# A nanobody against a bacterial helix-turn-helix domain

The target is a bacterial helix-turn-helix domain-containing protein, and the nanobody covers a surface formed by two of its helices and the loops beside them. Nonpolar side chains, including a tryptophan, lie here among glutamates and a few basic residues.

Target sequence: MTNSDDKGSDKPFLNTVEAAAWLRLTKNTLEKMRVNGRGPAYRKHGRYVRYHIEDLIEYSQANKRRSTSDAD

Starting nanobody sequence: QVQLVESGGGSVQAGGSLRLSCVASGDIRNIKLLGWFRQAPGKEREGVAALFVKSGKKYYADSVKGRFTVSLDNAKNTVYLQMNSLKPEDTALYYCAALKSDIEGRGDPTATMYWGQGTQVTVSA

Here is the predicted structure of the unmutated complex.
């Protein structure tokens, strides 16, 4: 009964390899972002990580305002 | 190999509509996700719309919700982006994309993203 909040468990998701491809990153880069607390939102299911496409889209939208003139 | 060819771009006044088309060919089995991205001058490429092939579920960036509709015609292997109520901010090079997942049970999972060449959409005030 530990996954009762996943009653919509038929929601489409991407694994790390697929999510990295979507973001035009390597799998390794996306994994490092996860470890460092950066990147798109994700969910854990045991040892497996799930990405929802909405979170990937949101992440790409948040980065669109970064200019080529780096302030930080 | 998957090949994607976009069409339907052009110039339109603000408030107008355009429909983009993207024909997929080649080995199109196991495409999990079809989508549209856009890239405005000086900005990063961003996801606009996505459609999961098996479920038919559709997802949109907040900036286009209610104005854009993605759809798939399986008989023609064509994905569409209907763009209504266009704004100057929608001006960009629009790319069709396909995410192909690996074959189950064949070792480590792989995924490949295929891209079209892009079609220009220009919205004047």
């Amino acid at each position: 009964m530990t996954n009762s909040d996943d009653k919509g468990s038929d929601k489409p998701f991407l694994n790390t390899v697929e999510a990295a491809a979507w973001l035009r990153l390597t799998k390794n880069t996306l994994e490092k972002m996860r470890v460092n607390g950066r990147g798109p939102a994700y969910r854990k299911h045991g040892r497996y990580v799930r990405y929802h496409i909405e979170d990937l889209i949101e992440y790409s939208q948040a980065n669109k305002r970064r200019s080529t003139s780096d302030a930080d | 190999q998957v090949q994607l060819v976009e069409s339907g771009g052009g110039s339109v006044q603000a408030g107008g509509s355009l429909r983009l088309s993207c024909v997929a060919s080649g080995d199109i089995r196991n495409i999990k996700l079809l989508g549209w991205f856009r890239q405005a001058p000086g900005k990063e490429r961003e996801g606009v719309a996505a459609l999961f092939v098996k479920s038919g579920k559709k997802y949109y960036a907040d900036s286009v919700k209610g104005r854009f509709t993605v759809s798939l015609d399986n008989a023609k292997n064509t994905v569409y982006l209907q763009m209504n109520s266009l704004k100057p901010e929608d001006t960009a090079l629009y790319y069709c994309a396909a995410l192909k997942s690996d074959i189950e049970g064949r070792g480590d999972p792989t995924a490949t993203m295929y891209w079209g060449q892009g079609t220009q959409v220009t919205v004047s005030a």

All structures and binding effects described here come from computer modelling rather than measurement. Residues are numbered sequentially along each chain, not by an antibody scheme. Every mutation is in the nanobody, and each mutant is built on and compared with the baseline, the best design up to that point.

At the start, CDR1 meets target F13, L14, E18 and W22, CDR2 lies chiefly over target P12, I53 and E54, and CDR3 follows the target helix from V17 to W22. The framework also contributes, touching target W22, R24, S60, Q61 and K64.

## The CDR loops around target P12, V17 and I53

The first mutant combines Y59F and T110V. Y59 in CDR2 rests against target P12, I53 and E54, while T110 in CDR3 only grazes target V17. Predicted binding is unchanged, and the baseline stays. Both replacements keep the old contacts. Each loses a hydroxyl while retaining much of its shape, which suggests that neither hydroxyl matters much.

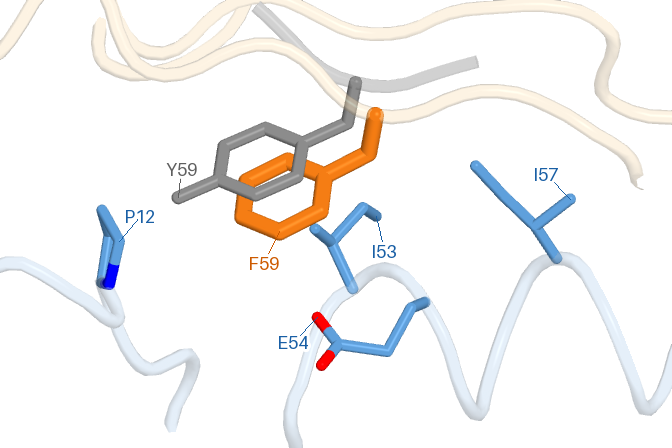
Y59F beside target P12, I53, E54 and I57, with the old side chain in gray, the new one in orange and target residues in blue. Throughout, dashed lines are the polar contacts of just the one model drawn; the text goes by what most predictions agree on, which may be fewer bonds.

L33G removes a CDR1 side chain that touches target W22, and F52I replaces a CDR2 ring lying against target P12, L14 and I53. The pair is predicted to impair binding. The nanobody shifts, G33 has no steady contact, and I52 reaches only target I53. Lost nonpolar packing is a likely cause, though the two mutations cannot be separated.

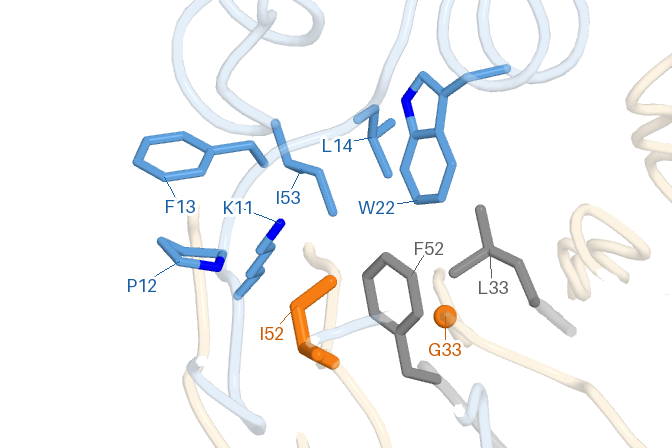
F52I and L33G, with target P12, L14, W22 and I53.

A50G, L99P and T110Y come together. A50 in CDR2 touches target W22, L99 in CDR3 covers target L14 and E18, and T110 lies near target V17. This mutant ranks far worse. The model cannot place it reliably, so there are no new contacts to read. Proline may distort CDR3, tyrosine may be too large, or glycine may loosen CDR2.

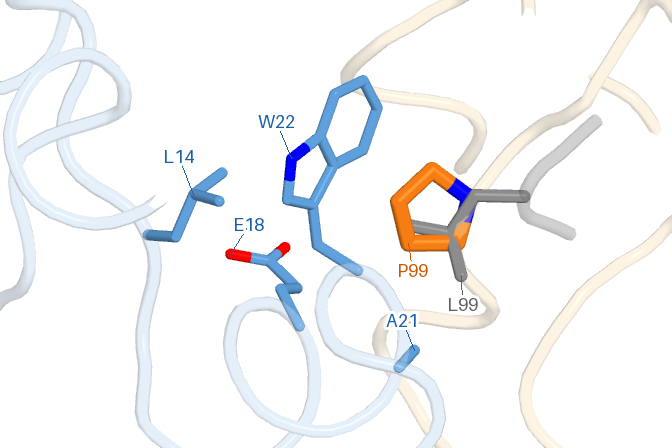
L99P, with target L14, E18, A21 and W22.

F52V and Y59D replace the two CDR2 rings that share target P12 and I53. The combination is predicted to be deleterious. V52 makes only glancing contact, and D59 lies against target I57 and E54, putting two negative charges close together. Reduced packing and repulsion probably outweigh the new salt bridges from nanobody K54 to target D10 and from nanobody K57 to target E54.

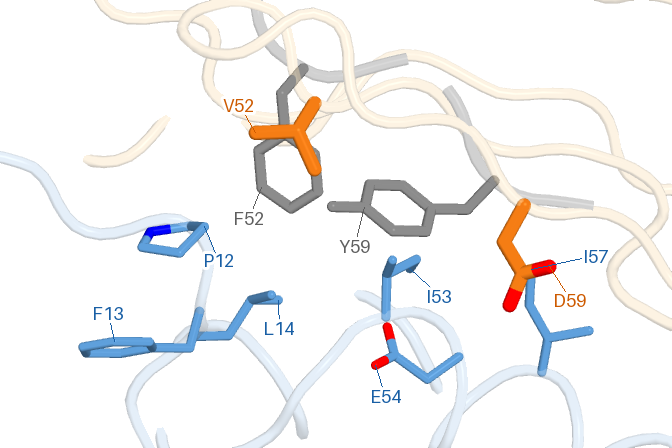
Y59D and F52V, with target P12, L14, I53, E54 and I57.

K57D reverses the charge of a CDR2 residue touching target P12, and P109W enlarges a CDR3 residue that skims target N15 and V17. Together they are predicted to be neutral, and neither is kept. D57 draws back from target P12, while W109 settles against target N15. These positions may be permissive, although a loss and a gain could also cancel.

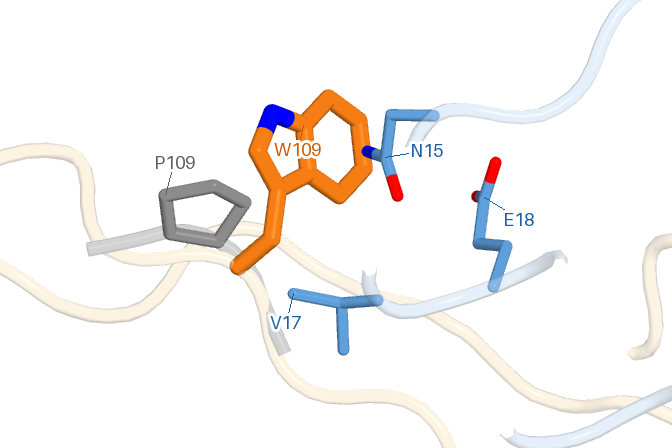
P109W, with target N15, V17 and E18.

## The target helix from V17 to W22 and its surroundings

M113A shortens a CDR3 side chain that contacts target A21 and W22. It is predicted to be beneficial and becomes the baseline. A113 retains only target A21, but nanobody A97 now reaches target W22. Elsewhere, nanobody E46 gains contact with target S60, and nanobody K57 with target D10. As this mutation comes alone, the gain belongs to it. A plausible reading is that methionine crowds the tryptophan and alanine lets the surfaces fit more closely.

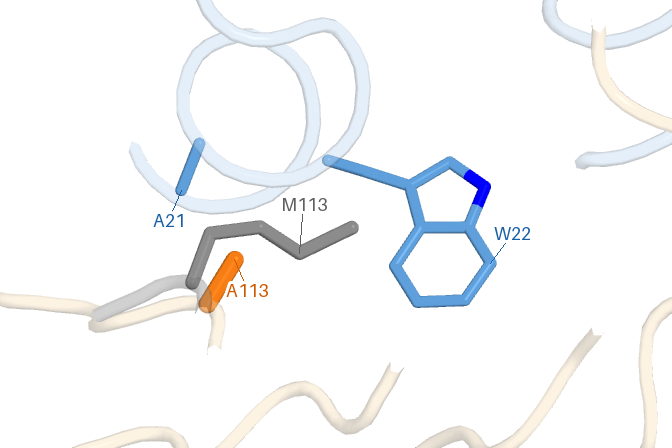
M113A, with target A21 and W22.

T110W, also tested alone, puts a large ring where threonine just brushes target V17. Predicted binding is greatly reduced. No dependable arrangement of the complex emerges. Position 110 seems to have room for valine but not for a bulky aromatic, which would also fit the earlier mutant containing T110Y.

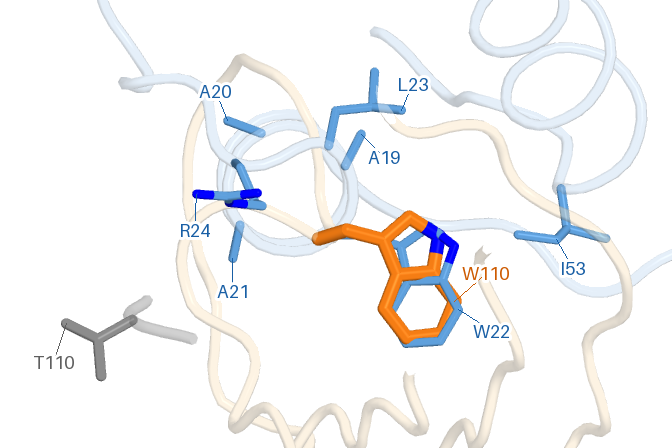
T110W laid onto the earlier design's pose, with target A19 through R24 and I53.

F52N makes the residue over target P12, L14 and I53 polar, while S101G removes a CDR3 hydrogen bond to target E18. The mutant ranks about the same and is not retained. The nanobody shifts, and N52 touches target D10 and hydrogen-bonds to the backbone of target S9. Nanobody K32, L33 and K54 gain contacts, whereas A50, K57 and L99 lose some, and G101 scarcely reaches target E18. The new interactions appear to compensate for the old.

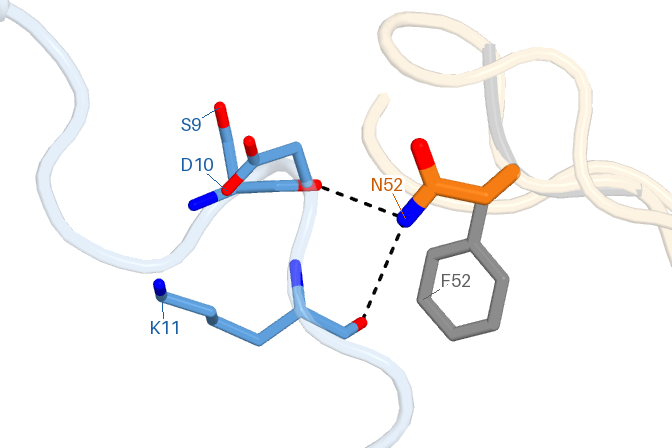
F52N near target S9, D10 and K11, with the old binder laid onto the new pose.

The next mutant carries Y59H, L99D and S101Y. Y59 covers target P12, I53 and E54, L99 now touches target E18 and W22, and S101 hydrogen-bonds to target E18. The set is predicted to be very harmful. Its placement is too uncertain to assign contacts or single out a cause. Aspartate at 99 could repel target E18, and tyrosine at 101 could crowd it.

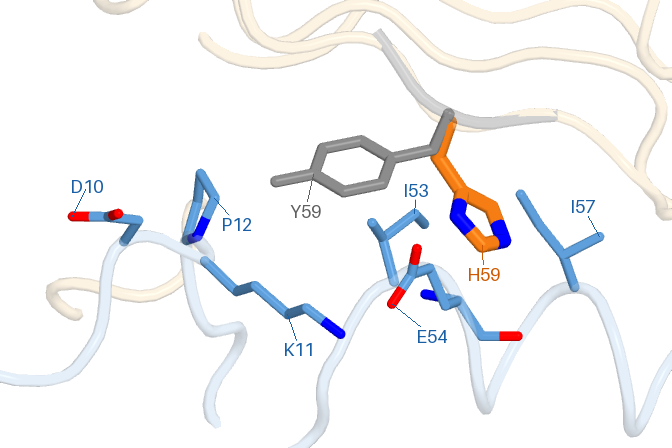
Y59H laid onto the earlier design's pose, with target P12, I53, E54 and I57.

L33A trims the leucine against target W22, and T110I enlarges the threonine near target V17. Predicted binding is reduced. A33 still touches target W22, while I110 makes no lasting contact. The contacts explain little here, but alanine may bury too little surface, or isoleucine may fit CDR3 poorly.

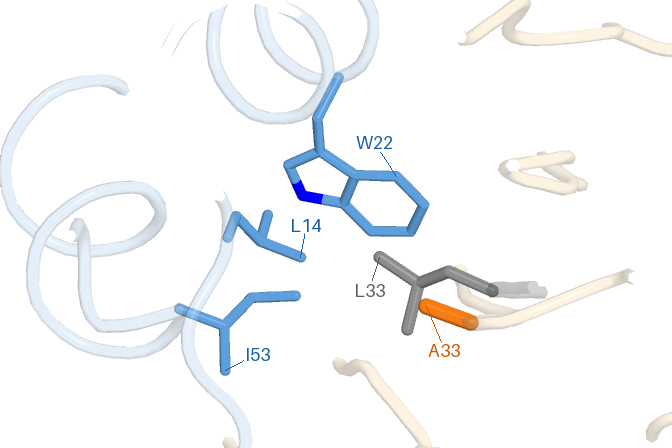
L33A, with target L14, W22 and I53.

## CDR1 against target E18 and W22

K32L is paired with E104D. K32 in CDR1 forms a salt bridge with target E18, hydrogen-bonds to the backbone of target F13 and lies along target L14. E104 in CDR3 has no steady partner. The pair is predicted to be harmless, and the baseline stands. L32 keeps only a packing contact with target E18, D104 stays clear of the target, and nanobody K57 loses target D10. The lysine's polar bonds thus seem dispensable here, perhaps because leucine still covers some of the same surface.

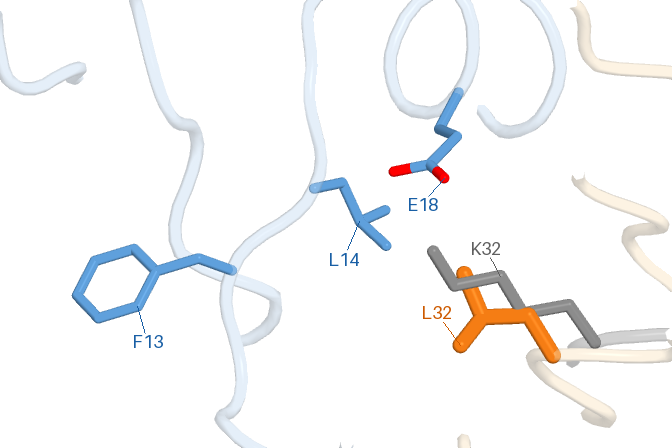
K32L, with target F13, L14 and E18.

E104D appears again, now with G35T in CDR1, where glycine hardly reaches target W22. This mutant is predicted to improve binding, and both mutations enter the baseline. T35 lies against target W22 and hydrogen-bonds to it. Nanobody L33 moves from that ring to target L14, while nanobody A97 loses the ring and K57 loses target D10. Since D104 still has no steady contact, T35 is the likelier source of the gain, though it is not tested alone. A small hydroxyl side chain suits tryptophan, which offers both a broad ring and an NH donor.

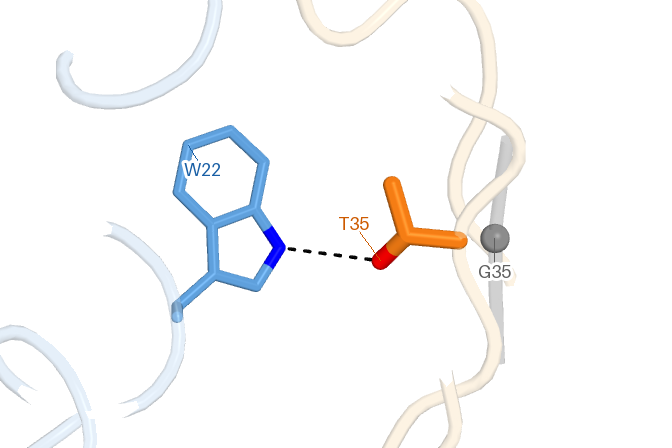
G35T, with target W22.

K32A, F52L and Y59E alter the lysine at target F13, L14 and E18 and both rings over target P12 and I53. The result ranks worse. A32 has no steady contact, L52 keeps only target P12, and E59 touches target I53 while approaching the like charge of target E54. The loss may be shared, but as with Y59D, an acid at 59 looks poorly matched to its neighbour.

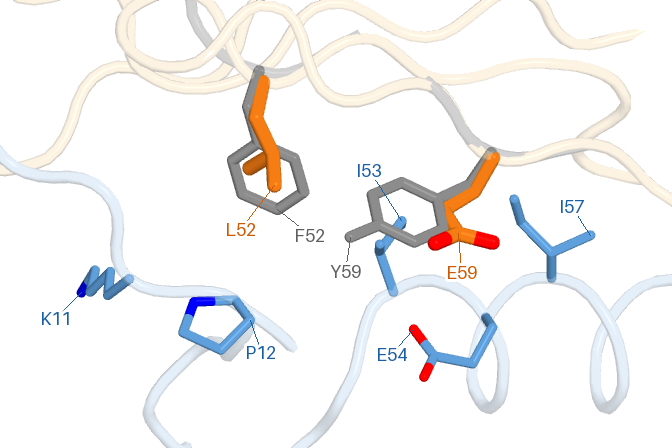
Y59E and F52L near target P12, I53, E54 and I57, with the old binder laid onto the new pose.

K32D alone reverses the charge of the residue paired with target E18. It is predicted to be strongly deleterious. The model finds no trustworthy binding position. Because leucine is tolerated here, losing the salt bridge is unlikely to be the whole explanation. Repulsion between aspartate and target E18 is the more probable cause.

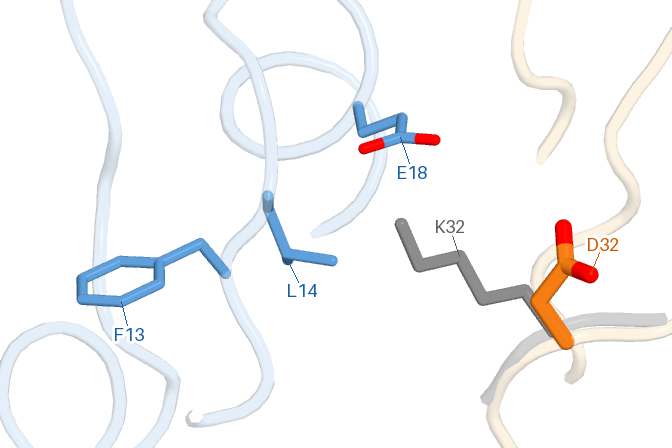
K32D laid onto the earlier design's pose, with target F13, L14 and E18.

K32L returns alongside T35G and D108Y. K32 engages target F13, L14 and E18, T35 bonds to target W22, and D108 in CDR3 has no regular contact. These mutations are predicted to impair binding. L32 touches only target L14, Y108 finds no partner, and G35 gives up the hydrogen bond, although nanobody L33, A97 and L99 gain contact with target W22. Given the earlier tolerance of K32L, the loss of threonine is the leading suspect.

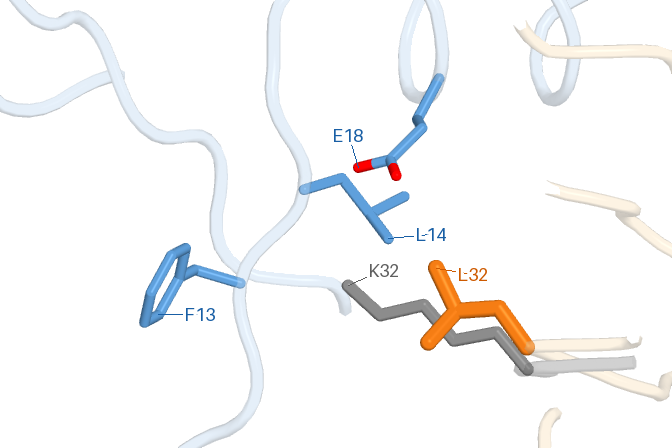
K32L, with target F13, L14 and E18.

## CDR1 and CDR2 around target L14 and I53

L33E, F52L and K57G form the next mutant. L33 now rests on target L14 and I53, F52 covers those residues and target P12, and K57 has no steady contact. Predicted binding is much reduced. The nanobody shifts, with E33 forming a salt bridge to target R43 and a hydrogen bond to target H52. L52 just grazes target H52, and G57 makes no lasting contact. Nanobody K32 loses its packing against target L14 and E18, and T35 loses its bond to target W22. A charge on this nonpolar patch may drive the shift, and the new bonds do not appear to make up for it.

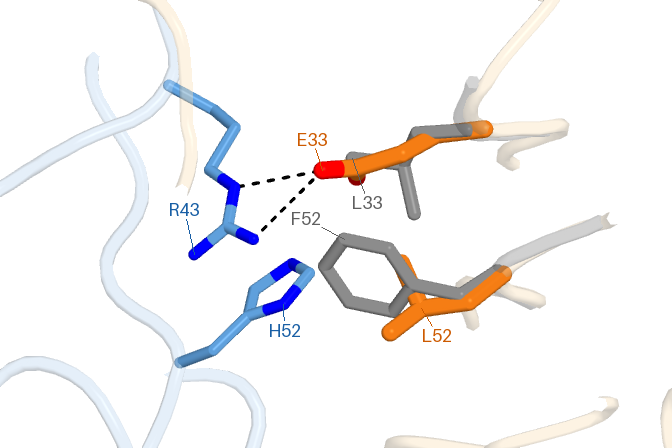
F52L and L33E near target R43 and H52, with the old binder laid onto the new pose.

T35S shortens the residue bonded to target W22, while F52N and Y59T replace the rings that span target P12, L14, I53 and E54. The trio is predicted to be helpful and becomes the baseline. S35 keeps the hydrogen bond and packing, N52 only brushes target K11, and T59 lies against target I53, E54 and I57. Nanobody K57 gains a salt bridge to target E54, while nanobody K32 and L99 leave target L14. No single mutation can be credited. One possibility is that uncharged T59 makes room for this salt bridge without the repulsion that accompanies it in the D59 mutant.

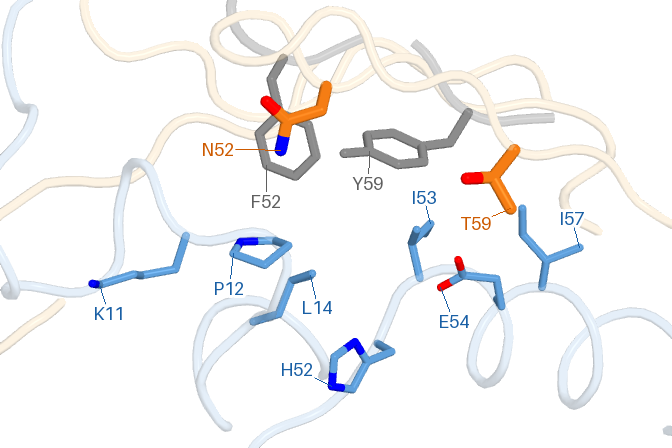
Y59T and F52N, with target K11, P12, L14, I53, E54 and I57.

L33F enlarges the side chain against target L14 and I53. Predicted binding is unchanged, so leucine stays. F33 keeps the same partners, and nanobody L99 gains contact with target W22. The patch seems to accept either hydrophobic side chain without rewarding extra bulk.

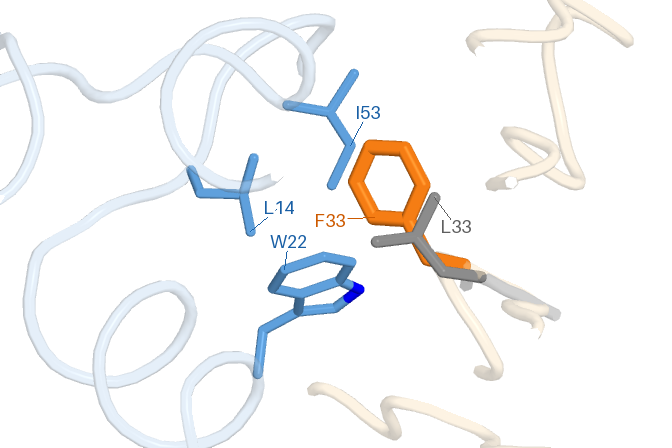
L33F, with target L14, W22 and I53.

S35G removes the hydroxyl bonded to target W22, and K54R changes a CDR2 residue touching target D10. The mutant ranks worse and is set aside. R54 adds a salt bridge to target D10, nanobody E46 hydrogen-bonds to target Q61, and nanobody L33 and A97 reach target W22. G35, however, is left with only a faint contact. As with T35G, neighbouring side chains seem unable to replace the hydrogen bond, although a cost from R54 cannot be excluded.

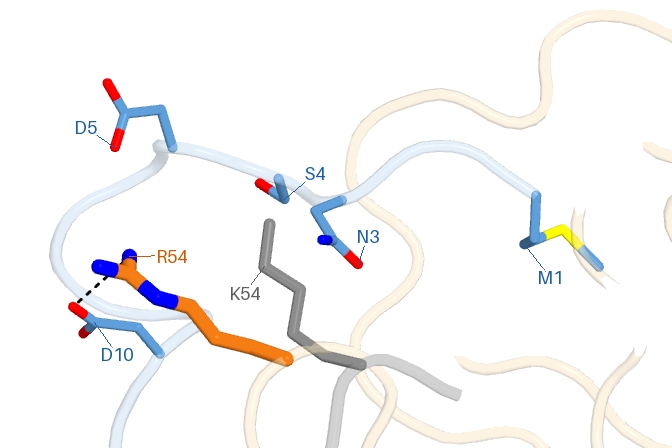
K54R, with target M1, N3, S4, D5 and D10.

## What this target wants from a binder

The best design carries G35S, F52N, Y59T, E104D and M113A. It ranks far better than the starting nanobody, and its interface is predicted with confidence.

Final nanobody sequence: QVQLVESGGGSVQAGGSLRLSCVASGDIRNIKLLSWFRQAPGKEREGVAALNVKSGKKTYADSVKGRFTVSLDNAKNTVYLQMNSLKPEDTALYYCAALKSDIDGRGDPTATAYWGQGTQVTVSA

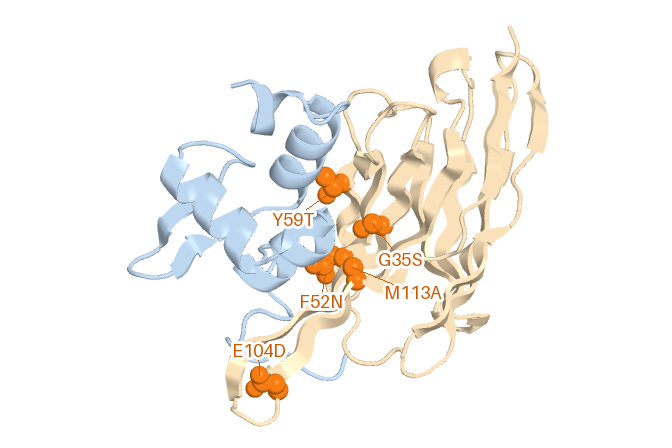
The final complex, with the target in pale blue, the nanobody in pale orange and side chains that differ from the start as orange spheres.

Around target W22 and A21, the predictions favor small side chains: serine or threonine at nanobody position 35 to hydrogen-bond to the tryptophan, and alanine rather than methionine at 113. Target L14 and I53 suit leucine or phenylalanine at 33. Target E18 is met by nanobody K32, L99 and S101, although leucine can stand in at 32.

In CDR2, the predictions favor N52 and T59 in combination with S35, with nanobody K57 paired to target E54, so aromatic rings are not required there. The framework completes the modelled interface, with F37 against target W22, R45 and W115 against target R24, and E46 and G47 along target S60 and Q61. These framework positions are never varied, so their preferences remain unknown.

The clearest things to avoid are aspartate at 32 and tryptophan at 110, each predicted to be very harmful alone. On weaker evidence from combined mutations, the predictions also disfavor acids at 33, 59 and 99, proline at 99, glycine or alanine at 33, smaller aliphatic replacements for phenylalanine at 52, and a return to glycine at 35.